Scientist: The target is a lipid/polyisoprenoid-binding YceI-like domain-containing protein from an unclassified Gilvibacter: MSVFAQIEHELSFTIKNFGVNVDGSFGASKVMGTLDLNNPQQTKLEATVDVKTIDTGNSTRDEHLKEAEYFDAVNFPEIRFRSIALAVVGLNNYQLSGILTIKGSSQEVAIPLELETDGSQYLKGELSINRLDFGVGGRSLILSKTVVISLRLEVPKS

The starting nanobody, numbered sequentially along its chain, is: QVQLVESGGGLVQAGGSLRLSCAASGRTSSIYFMAWFRQAPGKEREFVAAVFRDGKTYYADSVKGRFTISRDNAKNTVFLQMNSLKPEDTAVYYCAARLSGRGDFFLLKDLYWGQGTQVTVSS

Structure prediction before any mutation:
């Protein structure tokens, strides 16, 4: 039995700058929908991330990232994800496909997820994206185009 | 507003050393960092090393331990000491500078560039 719920989650990202990892997160994000591993075909997830809550551990950088050249938070205050399908691809392995929207640009993504059991059930995975596909900043020889997004979703109890 | 002139390139045998210089002129008091990039034939330009006004430095993994970037504060000149050179270090080396700004995420359009100096490392 699938239950619509707010889904507990962890979300973070990493990008290289000058060859060094810069870690970031958002202070406000929400994942809603149905996530039932017994009926993965019924999965329906929507996520929103409040861009103005970006936190990379450097307040000057965080303010800069909200400006028009990067996230343009005034015009595009949210990052959004809407699921298409959750597929079983192996033992304890899933693929969550969906539409990721950043700065008004939408891209289909596929997120490999691994089931992890630690008291509760969690789906954990990483997604690599190219920030240029979303117009987040321009070309750079110092700031990587690749952003690695890490996520962990708690599977709701039925 | 800032002009950059590289010098010190040339031909050197593998294992050898070269020292590149980049002299900045114009609005040099606004320079936030200076950096070296390189471009081998058929490849995209890549970051090599940078030095900030406060002395902080960064290096690409491929050159760490072999290259040293330094700055002569009095002359607005940056140097790249290149030791233990390998044939794969062969490239045109470009000096770049960023004038005052904010943050530490910089885009290609934010940089002023020199004309480049050729470094050739023979085996």
């Amino acid at each position: 039995m699938s239950v619509f719920a707010q889904i507990e989650h962890e979300l973070s990202f990493t990008i290289k700058n000058f060859g060094v990892n810069v870690d970031g997160s958002f202070g406000a994000s929400k994942v809603m929908g149905t996530l039932d591993l017994n009926n993965p075909q019924q999965t329906k997830l929507e996520a929103t991330v409040d861009v103005k809550t970006i936190d990379t551990g450097n307040s000057t950088r965080d303010e800069h990232l909200k400006e028009a050249e990067y996230f343009d938070a005034v015009n595009f205050p949210e990052i959004r994800f809407r699921s298409i399908a959750l597929a079983v691809v192996g033992l304890n392995n899933y693929q969550l496909s969906g539409i990721l929207t950043i700065k008004g640009s939408s891209q289909e993504v596929a997120i490999p997820l691994e089931l992890e059991t630690d008291g509760s059930q969690y789906l954990k995975g990483e997604l690599s994206i190219n920030r240029l596909d979303f117009g987040v900043g321009g070309r750079s020889l110092i700031l990587s185009k690749t952003v690695v997004i890490s996520l962990r979703l708690e599977v709701p109890k039925s | 507003q800032v002009q950059l002139v590289e010098s010190g390139g040339g031909l050197v045998q593998a294992g050898g050393s070269l020292r590149l210089s980049c002299a900045a002129s114009g609005r040099t008091s606004s320079i936030y960092f200076m950096a070296w990039f390189r471009q081998a034939p058929g490849k995209e330009r890549e970051f090599v090393a940078a030095v900030f006004r406060d002395g902080k430095t960064y290096y690409a993994d491929s050159v760490k331990g072999r290259f040293t970037i330094s700055r002569d504060n009095a002359k607005n000149t940056v140097f790249l000491q290149m030791n233990s050179l390998k044939p794969e270090d062969t490239a045109v080396y470009y000096c770049a500078a960023r004038l005052s700004g904010r943050g530490d995420f910089f885009l290609l359009k934010d940089l002023y560039w020199g004309q480049g100096t050729q470094v050739t490392v023979s085996s």

Colleague: Every structure and every change in binding here is a prediction, not a measurement.

Scientist: Does D104E+L107I make the nanobody a weaker binder?

Colleague: Yes, far weaker by prediction, so the start remains the running best. In the binder's CDR3, Asp104 makes a salt bridge with target Arg61 and a backbone hydrogen bond to Asn17, while Leu107 rests against target Glu69, Tyr70, Gly137 and Gly138. The new design has no reliable placement, and neither replacement can be singled out.

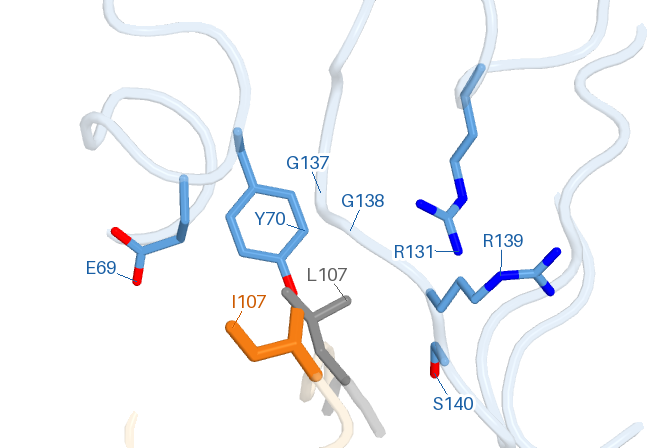
L107I near target Glu69, Tyr70 and Gly138, with the old side chain gray, the new one orange and target residues blue. Only one of the repeated predictions is pictured each time, with dashes for its possible hydrogen bonds; only those that persist from model to model count as bonds in the text.

Scientist: Would F106H bind better or worse than the running best?

Colleague: Worse, in the model, and it is dropped. This CDR3 position keeps its backbone hydrogen bond to target Ser140, and histidine even adds contact with Phe18. Possibly a polar ring is a poor match for such a hydrophobic neighbor.

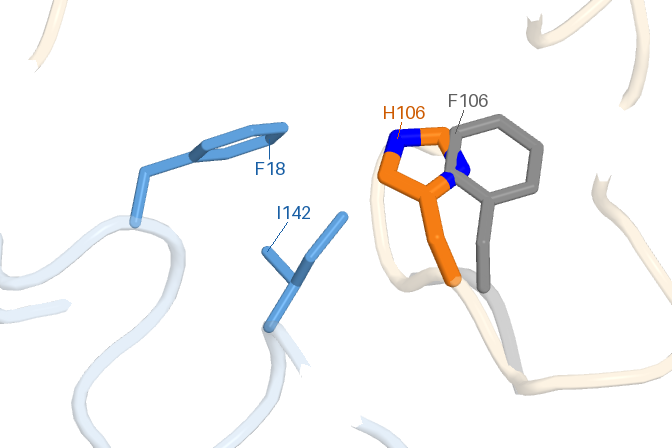
F106H beside target Phe18 and Ile142.

Scientist: Would R102K+F105L make the binder better?

Colleague: Probably, yes: predicted binding improves, and this becomes the running best. In CDR3, Lys102 gives up arginine's contacts with target His64 and its salt bridge with Glu67. Leu105 retains phenylalanine's packing against target Arg61, Leu65, Tyr70 and Leu143 and adds His64, but loses Ile15, Asn17, Val22 and a backbone hydrogen bond to Tyr70.

Binder Asp104 also gains a hydrogen bond to target Asn17 and contact with Phe18, and binder Asp61 pairs with target Lys16. The loop may settle better, though neither replacement can take the credit alone.

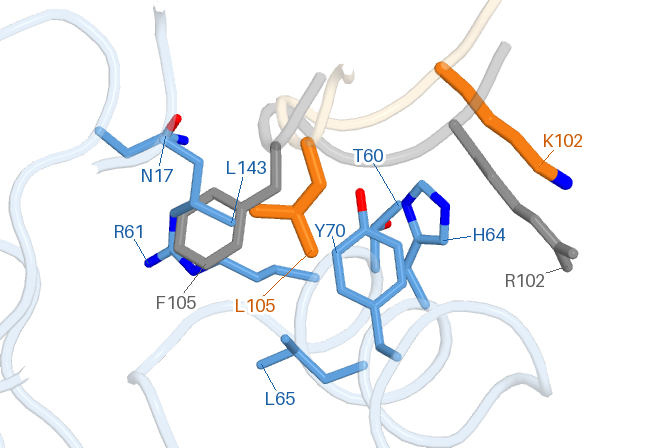
R102K+F105L among target Arg61, His64, Leu65, Tyr70 and Leu143.

Scientist: Characterise the binding outcome of F52Y+D104E.

Colleague: Severely impaired binding is predicted, so both are discarded. Binder Phe52, in CDR2, lies against target Phe18, and tyrosine adds a hydroxyl there. Glutamate keeps the charge that Asp104 offers target Arg61, but on a longer arm. No trustworthy complex emerges to show which matters.

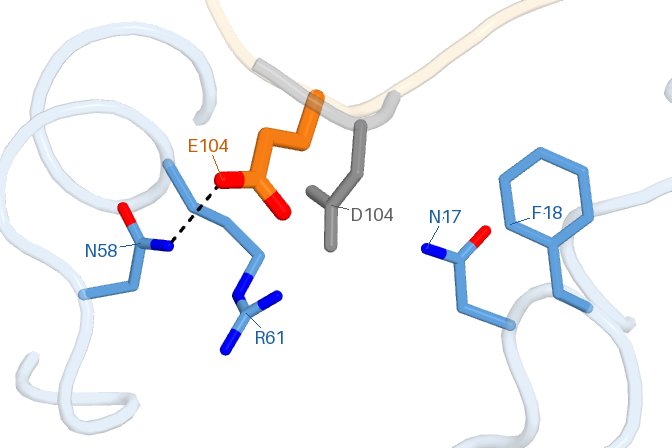
D104E near target Asn17, Phe18 and Arg61.

Scientist: Where does F52I+L108F stand relative to the running best?

Colleague: Far behind in predicted binding, and it isn't kept. Binder Ile52 still touches target Phe18. In CDR3, Phe108 preserves leucine's backbone-to-backbone hydrogen bond with target Arg139 and its contact with Leu141, but no longer packs against Arg139. Binder Asp104 also loses its recently gained contacts. A bulky ring at 108 may fit poorly, but the pair leaves that open.

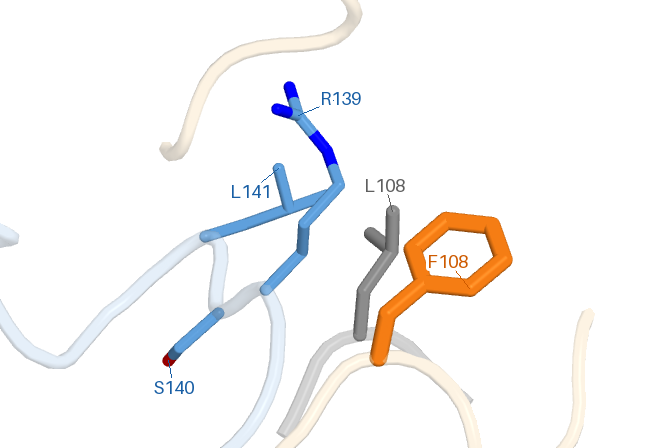
L108F beside target Arg139, Ser140 and Leu141.

Scientist: Does Y58L lose or gain affinity?

Colleague: It is predicted to lose a great deal, so Tyr58 stays. Both side chains at this CDR2 position touch target Phe18, but with leucine the salt bridge between binder Asp61 and target Lys16 disappears. A broad aromatic face may cover Phe18 better, although the contacts hardly explain so large a drop.

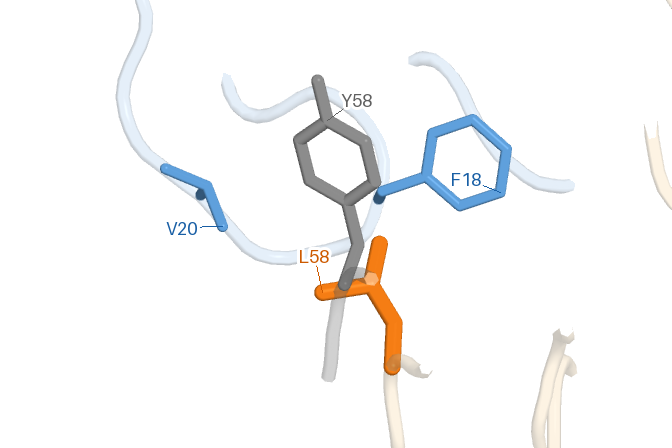
Y58L beside target Phe18 and Val20.

Scientist: Is the binder weaker with D104G+L105F?

Colleague: Yes, much weaker in the prediction, which finds no convincing binding arrangement, and the pair is rejected. Glycine removes the binder's charge facing target Arg61 and makes CDR3 more flexible. Phenylalanine returns bulk to the spot where Leu105 meets target Leu65 and Tyr70. The starting design accommodates Phe105, so I suspect the glycine, without proof.

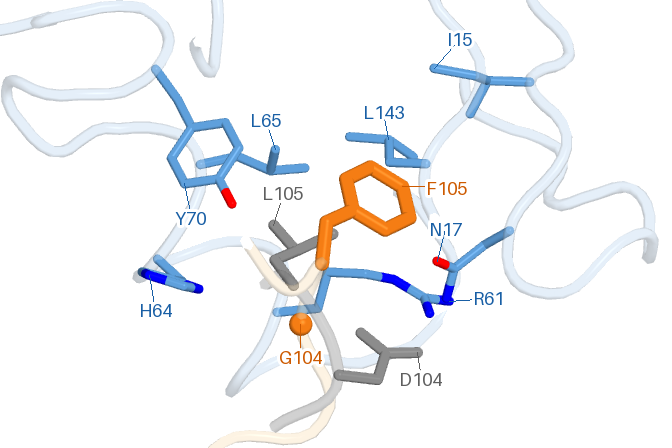
D104G+L105F near target Asn17, Arg61, Leu65 and Tyr70.

Scientist: Would D104E+L105F bind better or worse than the running best?

Colleague: Far worse, as modelled, again with no dependable placement, so neither carries forward. Keeping a negative charge at binder position 104 does not rescue the Phe105 design. Aspartate's shorter reach may be what lets it meet target Asn17 and Arg61 together.

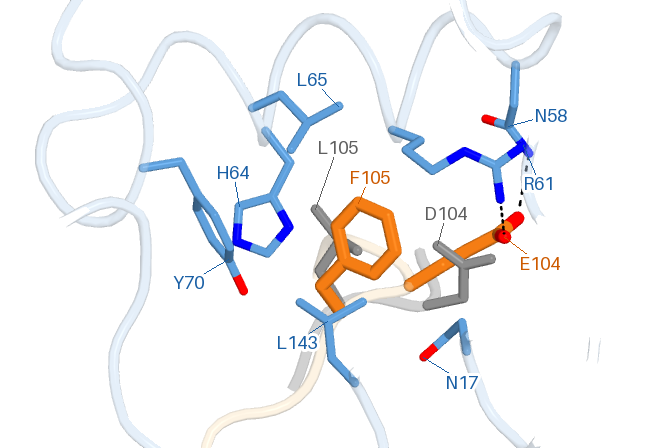
D104E+L105F near target Asn17, Arg61, His64 and Tyr70.

Scientist: Would L107I on its own make the binder better?

Colleague: Probably not; predicted binding is worse, and Leu107 stays. Isoleucine still touches target Glu69 and Gly138 but loses Tyr70, and binder Lys109 loses its salt bridge with Glu69. The two side chains are equally large, so branching next to the backbone seems to be the wrong shape here.

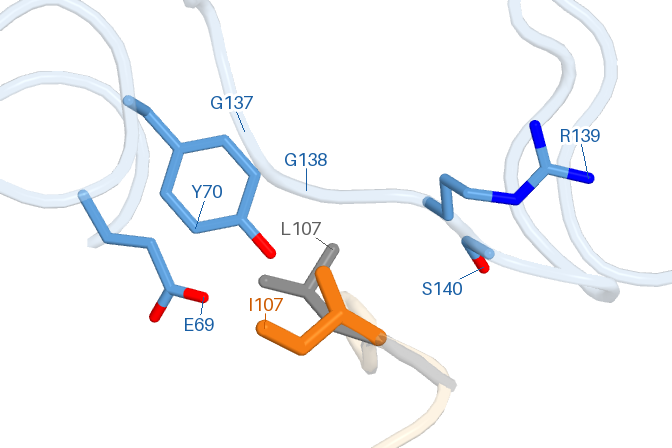
L107I among target Glu69, Tyr70 and Gly138.

Scientist: How would you characterise binding with Y59V+D104E?

Colleague: Greatly impaired, by prediction, so the running best stands. In CDR2, binder Tyr59 only grazes target Phe18 and Gly19, and valine only grazes Val20. Glu104 keeps the Arg61 salt bridge and the backbone hydrogen bond to Asn17, but loses the other Asn17 bond and the packing against Arg61. Binder Leu107 also slips off target Tyr70. The longer acid may displace CDR3, though valine could contribute.

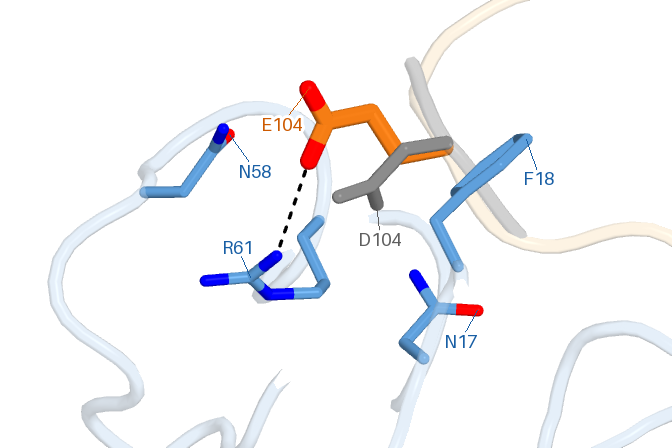
D104E beside target Asn17, Asn58 and Arg61.

Scientist: Where does F33K+L107V stand against the running best?

Colleague: A long way behind in the model, with no credible complex, and it is set aside. Binder Phe33, in CDR1, spans target Phe18 and Ile142, a greasy surface that should suit a charged lysine poorly. Valine shortens the side chain with which binder position 107 reaches target Tyr70. Either could hurt.

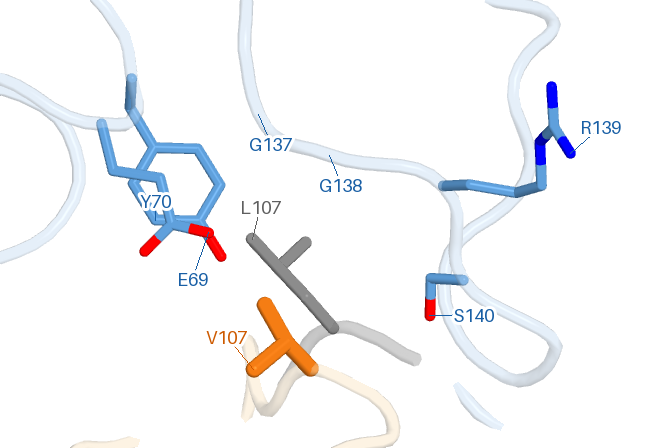
L107V near target Glu69, Tyr70 and Gly138.

Scientist: Does F106I lose or gain affinity?

Colleague: It gains predicted affinity and becomes the running best, alongside Lys102 and Leu105. The backbone hydrogen bond to target Ser140 persists, while the side chain trades Phe18, which Phe106 touches in the previous running best, for Ile142. A compact hydrophobic group may fit here better than either ring. The gain comes even though binder Asp61 parts from target Lys16, and binder Asp104 from target Phe18.

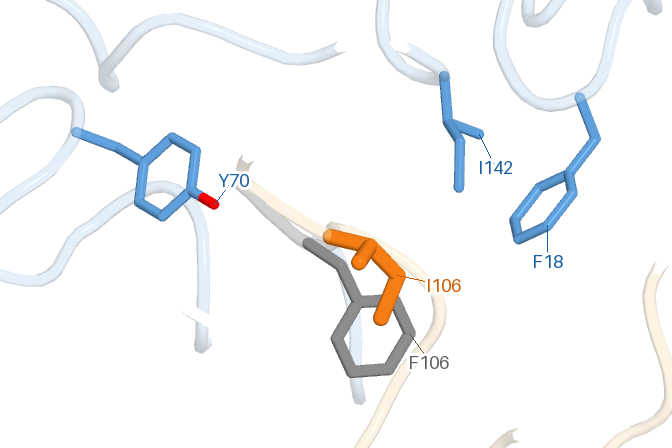
F106I among target Phe18, Tyr70 and Ile142.

Scientist: Does A50W+D104H weaken the binder?

Colleague: Yes, predicted binding falls sharply, no reliable pose is found, and both are dropped. Binder Ala50, in CDR2, already touches target Phe18, so tryptophan may not have room. Histidine removes the negative charge that pairs with target Arg61. Their effects can't be separated.

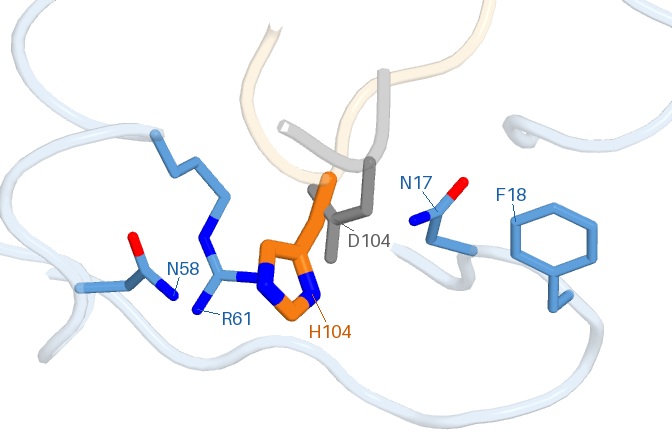
D104H near target Asn17, Phe18 and Arg61.

Scientist: Would Y59F+L107T bind better or worse than the running best?

Colleague: Much worse, by prediction, so it isn't adopted. Binder position 59 stays marginal, brushing target Phe18 and now Gly19. Thr107 only skims target Glu69 and Tyr70 and leaves Gly138. Binder Leu108 also loses its backbone bond to target Arg139, and binder Phe33 its contact with target Ile142. A short, polar threonine plausibly loosens the loop, though it isn't tested alone.

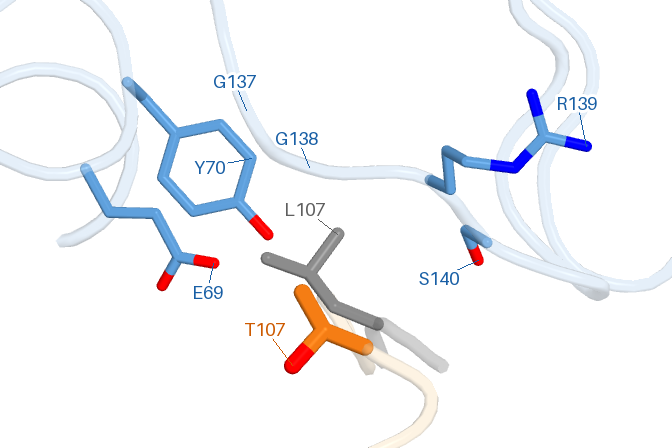
L107T near target Glu69, Tyr70 and Arg139.

Scientist: Would F52G make the binder better?

Colleague: Probably not; predicted binding looks about unchanged, so Phe52 stays. Glycine gives up the contact with target Phe18, and binder Phe33 loses target Ile142, while binder Lys102 picks up target Glu67. The ring at 52 seems dispensable, perhaps because other binder residues still surround Phe18.

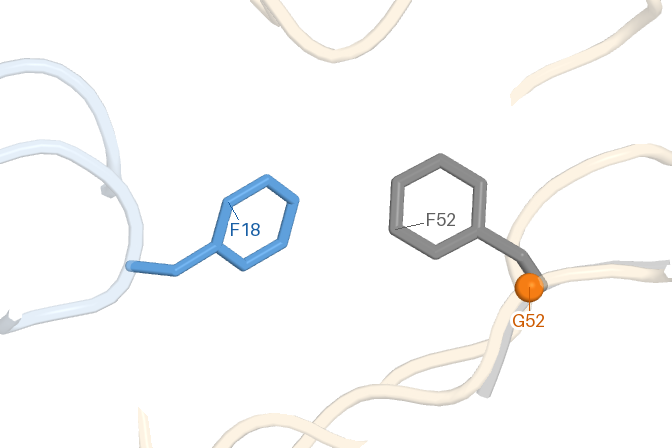
F52G beside target Phe18.

Scientist: Which design is best overall?

Colleague: The one carrying R102K+F105L+F106I, which is predicted to bind far better than the start, with a confidently modelled interface: QVQLVESGGGLVQAGGSLRLSCAASGRTSSIYFMAWFRQAPGKEREFVAAVFRDGKTYYADSVKGRFTISRDNAKNTVFLQMNSLKPEDTAVYYCAARLSGKGDLILLKDLYWGQGTQVTVSS

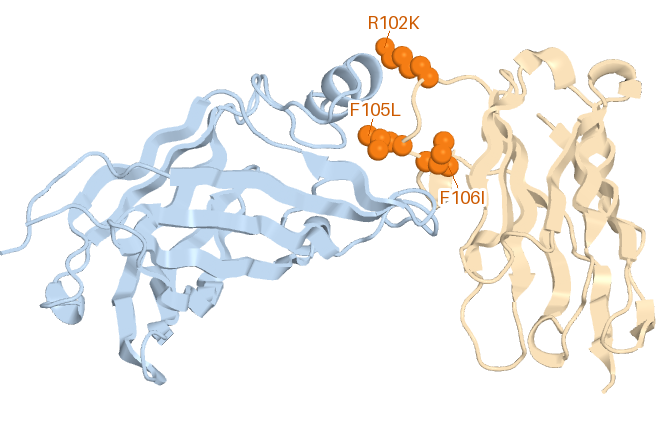
The whole final complex, with the target pale blue, the binder pale orange and the side chains that differ from the start as orange spheres.

Scientist: What does this target want from a binder?

Colleague: The predictions favor hydrophobic cover for its exposed loops. Binder Phe33, Phe47, Ala50 and Tyr58 surround target Phe18, while framework Phe37, Arg45 and Trp113 meet target Leu141.

In CDR3, they favor aliphatic side chains: Leu105, introduced with Lys102, against the target's helical Arg61, His64 and Leu65; Ile106 against Ile142; Leu107 against Tyr70; and Leu108 against Leu141. Backbone hydrogen bonds to target Asn17, Arg139 and Ser140 hold this loop, with salt bridges from binder Asp104 to target Arg61 and from binder Lys109 to target Glu69.

They argue against leucine at binder position 58, histidine at 106 and isoleucine at 107. Every design that replaces Asp104 also fares far worse, though always with a second replacement, so the cautious choice is to keep that short acid.